Engineer: The surface to cover is a helical patch on the head completion adaptor from Acinetobacter, and the binder is a 68-residue minibinder.

The target sequence is MTNRVDIANQALSLVGADSITSFEENTSTARRMRTVYDTSRKALLRLHPFQCSTKRIKLNPISTQPEFGYSYQFQLPDDLIRIINANTEDYVVETDRLLSDQSELNLVYVYDNKNEETYDSLFTECLILYLASKITKAVTGSQGTADSYYMQCQELIKQAKAVQAQEVPSQQFFKDSDYSLIRGH

The starting binder is HSPAMRRAERQARAVIDPLREKYGVSDEELRRLIEEALAAAKGDAEAFKLRLLRLFFQAAFEREQRRQ

The predicted pose of the binder on its target:
Amino acid sequence: MTNRVDIANQALSLVGADSITSFEENTSTARRMRTVYDTSRKALLRLHPFQCSTKRIKLNPISTQPEFGYSYQFQLPDDLIRIINANTEDYVVETDRLLSDQSELNLVYVYDNKNEETYDSLFTECLILYLASKITKAVTGSQGTADSYYMQCQELIKQAKAVQAQEVPSQQFFKDSDYSLIRGH
Amino acid sequence: HSPAMRRAERQARAVIDPLREKYGVSDEELRRLIEEALAAAKGDAEAFKLRLLRLFFQAAFEREQRRQ
Repeated sequence: MTNRVDIANQALSLVGADSITSFEENTSTARRMRTVYDTSRKALLRLHPFQCSTKRIKLNPISTQPEFGYSYQFQLPDDLIRIINANTEDYVVETDRLLSDQSELNLVYVYDNKNEETYDSLFTECLILYLASKITKAVTGSQGTADSYYMQCQELIKQAKAVQAQEVPSQQFFKDSDYSLIRGH
Repeated sequence: HSPAMRRAERQARAVIDPLREKYGVSDEELRRLIEEALAAAKGDAEAFKLRLLRLFFQAAFEREQRRQ
């Protein structure tokens, strides 16, 4: 079961810093982690639509209408990070509202998931790297090392997508994999 | 290893094996990374796959930095 102290301590271990027992302890390490944790979570969620932070909602229009261009407008959820899809491809986002000609909105979106118990392994590993990238200059004095952790995070996301694409069901693929295993002994 | 763990290793190695020569990651080093990822995953195949990928990219990046 994943919690935020565990995630923070894994990031601290990567950069060679002392662990913390609480985000609220009176140490420079804990203060630094409090500064970067929430913004790192949100930034990471904006980089990739992680499955553990995806949800659906149906919305009715608000009582005011757009001045022109669309028939309806909808109040977007406060926790929205990015839209994945909607029940129409013809919409615009203005401030915290979505404008559409549809009389209801079926929205799939990435939200700011603050519950670490629901994180999957990809998000957890990425968050550890991202946090390491944000704290390493203060600990090691090296921006190069900070850039390295950030690049590792992006590479992990990229390769996780490639692995998922390789999981597309195919009788030829599974047959080739079995053949390769026999050949490899 | 369970069927899920074997599948997870195959998926990770599909990414790793083409890149090992480029970054100079030996069979012996990869074996150590696999063992570390297995220990960290505690039987969770998805956790094993992602940890192995992370460990590999960390090793590859470190080797690339030494070449520069």

How much is known about the pair?

Analyst: All structures and outcomes here are computed from modelled interfaces, not measured. The starting binder, our first template, has no reliably predicted placement on the target.

Engineer: What happens with Glu46Ala/Phe61Asn, in the binder's third helix?

Analyst: Neither original residue has contacts we can trust. The pair gives a predicted loss, and the variant remains unplaced, so contacts offer no explanation.

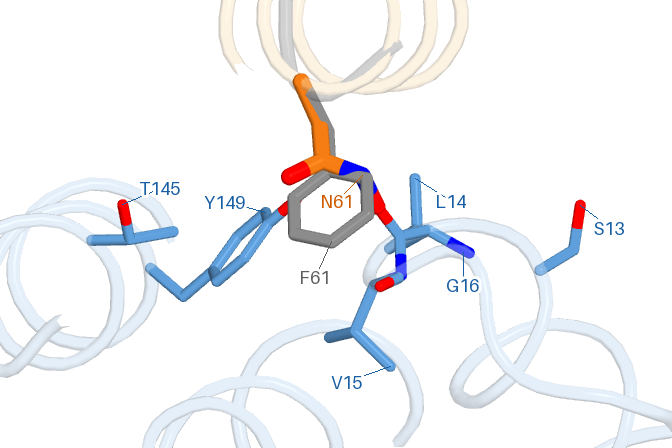
Phe61Asn near target Leu14, Val15 and Tyr149, with the old binder overlaid on the new pose; old side chains are gray, new ones orange and target residues blue. Each close-up shows one of several predicted models, with close polar atoms joined by dashes; a bond that most other predictions lack is treated as absent in the text.

Engineer: And Gln11Glu, in the first helix?

Analyst: Gln11 has no dependable partner either. Computed binding goes down, and with the placement still uncertain, the cause is unclear.

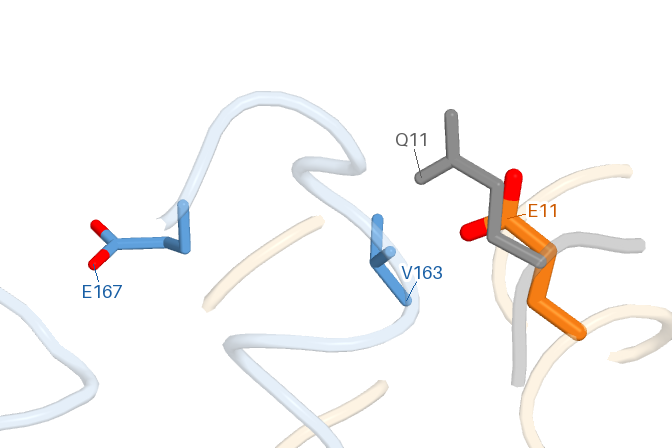
Gln11Glu with target Val163 and Glu167.

Engineer: What about Phe57Tyr/Phe61Tyr?

Analyst: These third-helix rings have no established contacts. Adding a hydroxyl to each is computed to be unfavorable. No convincing pose emerges, and the starting design stays the template.

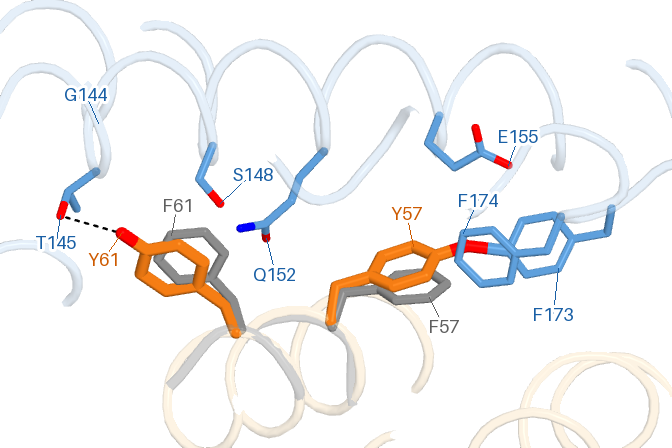
Phe57Tyr/Phe61Tyr near target Ser148, Gln152 and Glu155, with the old binder overlaid on the new pose.

Engineer: Suppose the mutation is Phe57Leu.

Analyst: That replaces the same unplaced ring with a smaller, branched side chain. The result is a large predicted gain, and this becomes the template. The binder now has a defined pose, with Leu57 against target Glu155 and Leu156. Leucine probably fits this helical surface more easily than a rigid ring does.

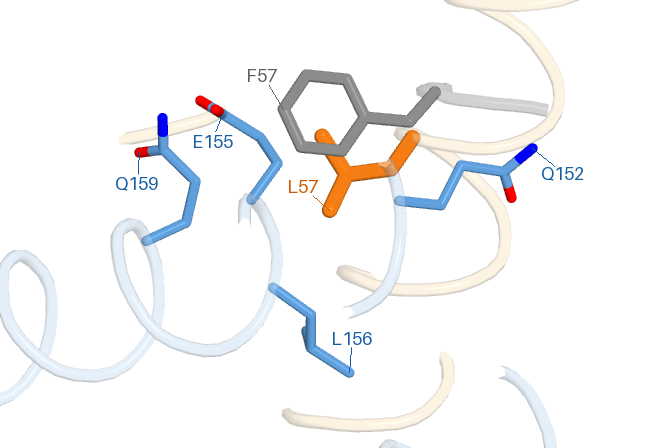
Phe57Leu with target Gln152, Glu155, Leu156 and Gln159.

Engineer: How does Lys49Arg fare?

Analyst: Lys49, in the third helix, rests against target Val163. Computed binding drops sharply. The pose shifts, and Arg49 only grazes Ala160 and Val163. The charge is the same, so the bulkier guanidinium group may be what fits poorly.

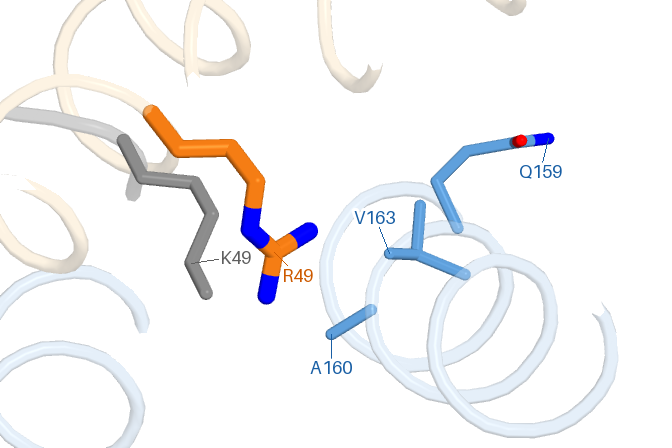
Lys49Arg with target Gln159, Ala160 and Val163.

Engineer: What does Leu50Phe do next door?

Analyst: Leu50 contacts target Ser121 and Leu122. The mutation is predicted to improve binding and is carried forward. Phe50 keeps both partners and also reaches Ala160, suggesting that a ring spans the space between two target helices better.

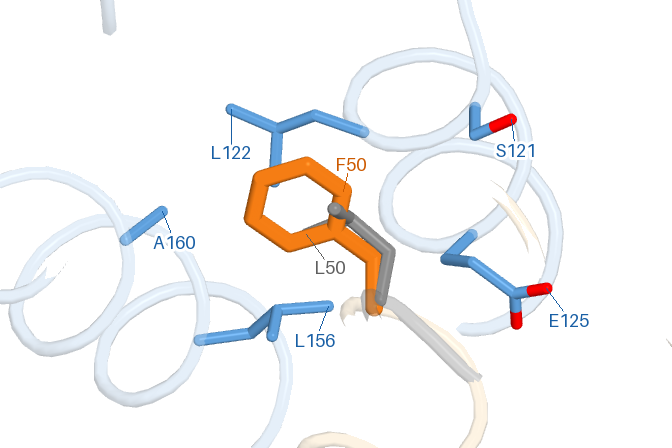
Leu50Phe with target Ser121, Leu122 and Ala160.

Engineer: And Met5Ile/Leu19Gln, both in the first helix?

Analyst: Met5 makes no consistent target contact, and Leu19 just brushes target Gln159. Together the mutations give a predicted gain, and both enter the template. Ile5 still has no regular partner, while Gln19 hydrogen-bonds to Gln159. Binder Phe50 also picks up Gln164, and binder Leu53 picks up Gln159 and Ala160. Pairing two amides is a plausible cause, but neither mutation is tested alone.

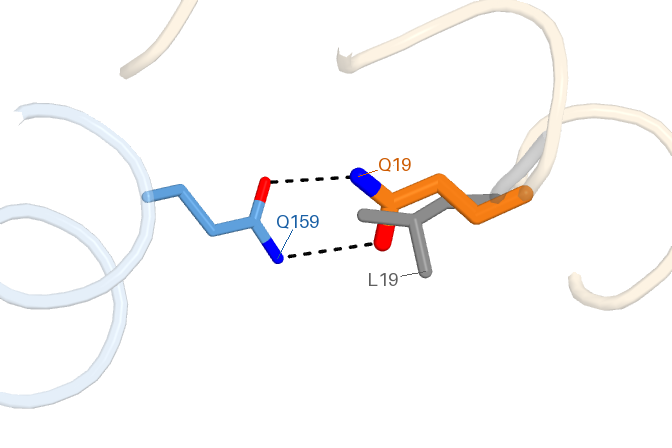
Leu19Gln with target Gln159.

Engineer: What comes of Leu53Phe?

Analyst: Leu53 sits in the third helix against target Leu156, Gln159 and Ala160. Phenylalanine is predicted to impair binding. It trades Ala160 for Val163, while binder Val15 loses Val163 and binder Phe50 loses Gln164. Despite new contacts from binder Gln11 and Leu57, the ring seems to crowd its neighbors.

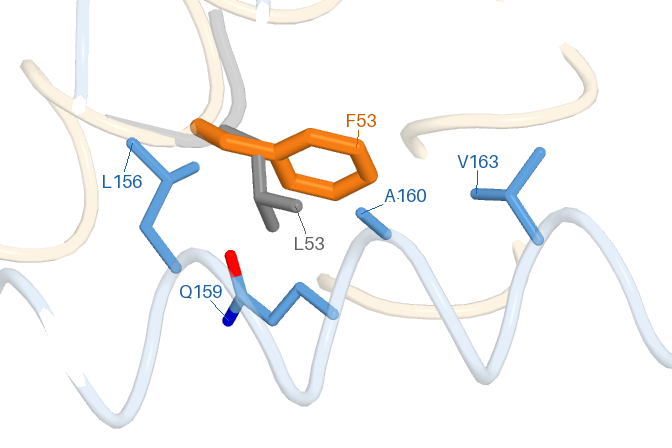
Leu53Phe with target Leu156, Gln159, Ala160 and Val163.

Engineer: How about Lys49Ile?

Analyst: In the current template, Lys49 touches target Val163 and forms a salt bridge with Glu167. Computed binding is essentially unchanged, so lysine stays. Ile49 keeps Val163 without the salt bridge. A few neighboring contacts go, and binder Gln11 gains a backbone hydrogen bond with Gln166. The charge appears dispensable, and the fit against Val163 may matter more.

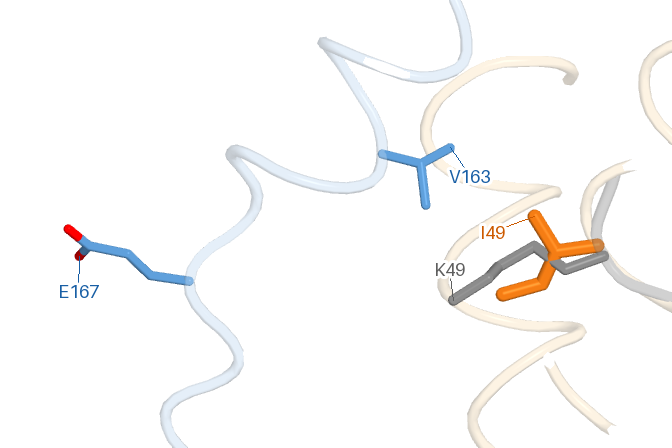
Lys49Ile with target Val163 and Glu167.

Engineer: What if the variant carries Phe50His?

Analyst: Phe50 lies against target Ser121, Leu122, Ala160 and Gln164. The prediction comes out about level, and the template keeps phenylalanine. His50 gives up Ala160 and Gln164 but stays against the other two, hydrogen-bonding to Ser121 and the backbone of Leu122. Those bonds may offset the lost packing.

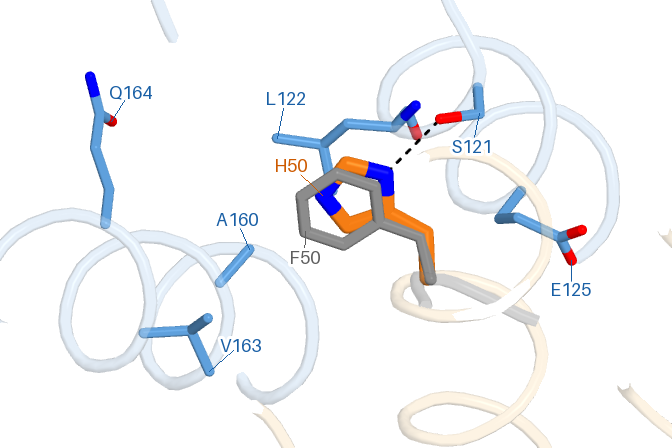
Phe50His with target Ser121, Leu122, Ala160 and Gln164.

Engineer: And Gln11Asp?

Analyst: Binder Gln11 now leans on target Gln166. The mutation is computed to be roughly neutral and is not kept. Asp11 holds that contact, though its negative charge lies near Glu167. Any repulsion seems to cost little here. The earlier predicted loss with glutamate comes from an unplaced binder, so the two are hard to compare.

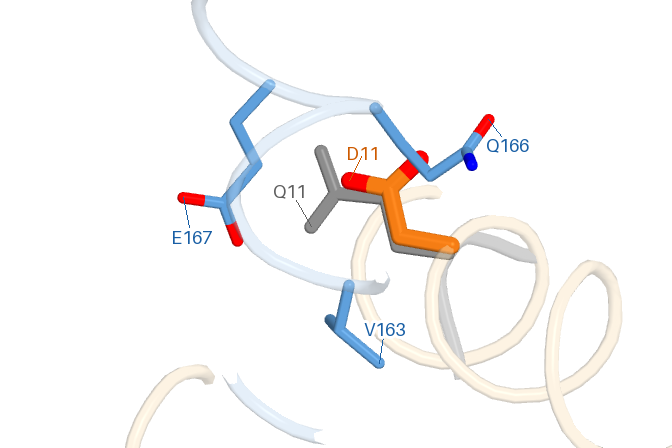
Gln11Asp with target Val163, Gln166 and Glu167.

Engineer: What is the effect of Arg51Lys/Leu57Phe?

Analyst: In the third helix, Arg51 hydrogen-bonds to target Gln10 and lies along Glu125, forming a salt bridge. Leu57 contacts Glu155 and Leu156. The pair brings a large predicted loss. Lys51 preserves arginine's contacts, but Phe57 exchanges Leu156 for Gln159. Binder Val15 loses Ala162 and Val163, and the Gln19 hydrogen bond disappears. The ring is the likelier cause, given the earlier result at position 57, though lysine may contribute.

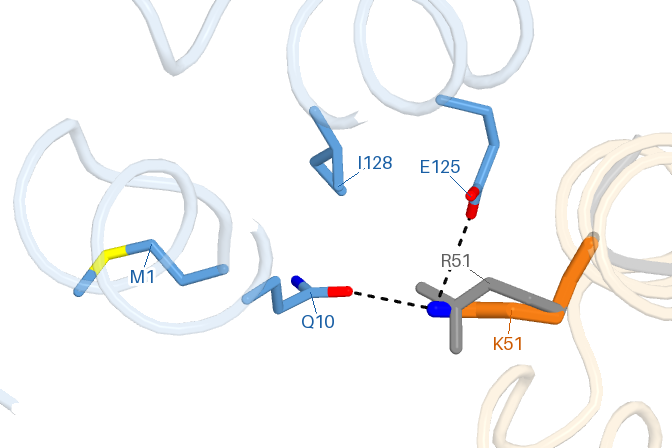
Arg51Lys with target Gln10, Glu125 and Ile128.

Engineer: How does Phe61Ile turn out?

Analyst: Phe61, toward the end of the third helix, covers target Met151, Gln152 and Glu155. Computed binding goes down steeply. Ile61 reaches only Gln152, and binder Leu53 loses Ala160. The broad ring probably covers a stretch that a shorter side chain cannot.

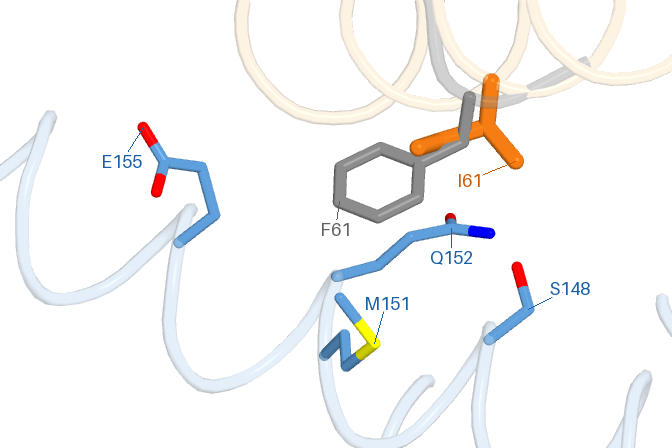
Phe61Ile with target Met151, Gln152 and Glu155.

Engineer: What about Phe50Asp/Leu53Phe?

Analyst: Phe50 spans target Ser121, Leu122, Ala160 and Gln164, while Leu53 meets Leu156, Gln159 and Ala160. This combination is computed to be strongly unfavorable, and the binder no longer has a reliable placement. Phe53 alone is a milder predicted loss, so aspartate probably adds harm by putting a charge in a largely nonpolar spot.

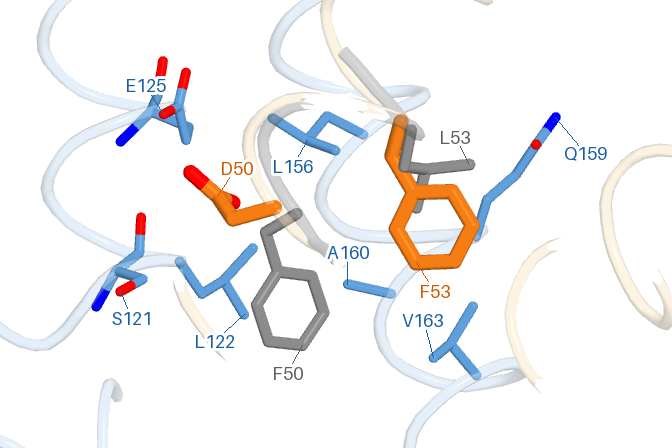
Phe50Asp/Leu53Phe overlaid on the earlier design's pose, with target Ser121, Leu122, Leu156 and Ala160.

Engineer: And Val15Tyr?

Analyst: Val15, in the first helix, nestles against target Gln159, Ala162 and Val163. Tyrosine is predicted to impair binding severely. It keeps Gln159 and hydrogen-bonds to Glu155, but leaves Ala162 and Val163. Binder Gln19 loses its hydrogen bond, Lys49 loses Val163 and Phe50 loses Gln164. The ring is probably too large, and new contacts from binder Arg54 and Leu57 do not appear to compensate.

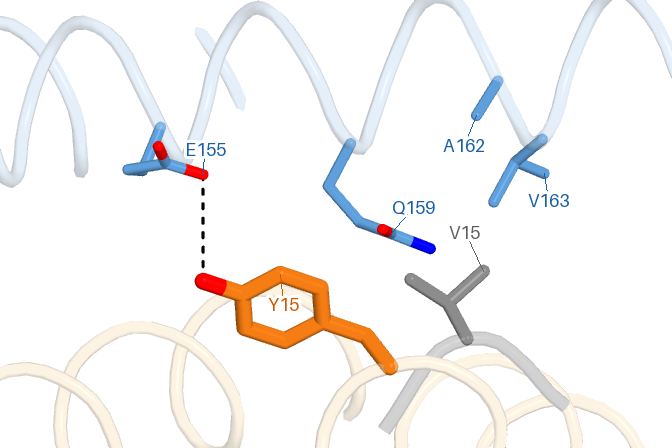
Val15Tyr with target Glu155, Gln159, Ala162 and Val163.

Engineer: Which design comes out best overall?

Analyst: The one carrying Met5Ile/Leu19Gln/Leu50Phe/Phe57Leu. It shows a large predicted gain over the start, and its interface is modelled with confidence.

Its sequence is HSPAIRRAERQARAVIDPQREKYGVSDEELRRLIEEALAAAKGDAEAFKFRLLRLFLQAAFEREQRRQ

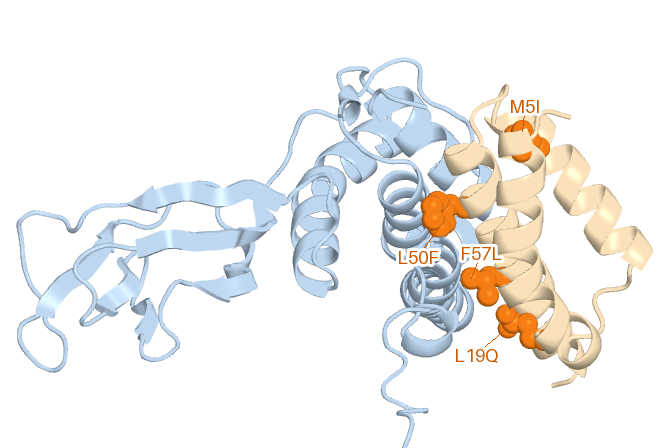
The final complex, with the target pale blue, the binder pale orange and side chains that differ from the start as orange spheres.

Engineer: So what does this target want from a binder?

Analyst: The predictions favor nonpolar side chains of the right size along the binder's third helix. Position 50 suits a ring, phenylalanine or histidine, against target Ser121 and Leu122. Positions 53 and 57 suit leucine beside target Leu156, and position 61 suits phenylalanine across Met151, Gln152 and Glu155. From the first helix, a compact valine at 15 fits against Ala162 and Val163.

Polar contacts surround that core. Binder Gln19 pairs with target Gln159, and binder Arg51 and Arg54 form salt bridges with Glu125, although none of the three is tested alone. Position 49 accepts lysine or isoleucine, and position 11 glutamine or aspartate.

The predictions argue against aromatic rings at 15, 53 and 57, arginine at 49, shrinking 61 to isoleucine, and probably a negative charge at 50.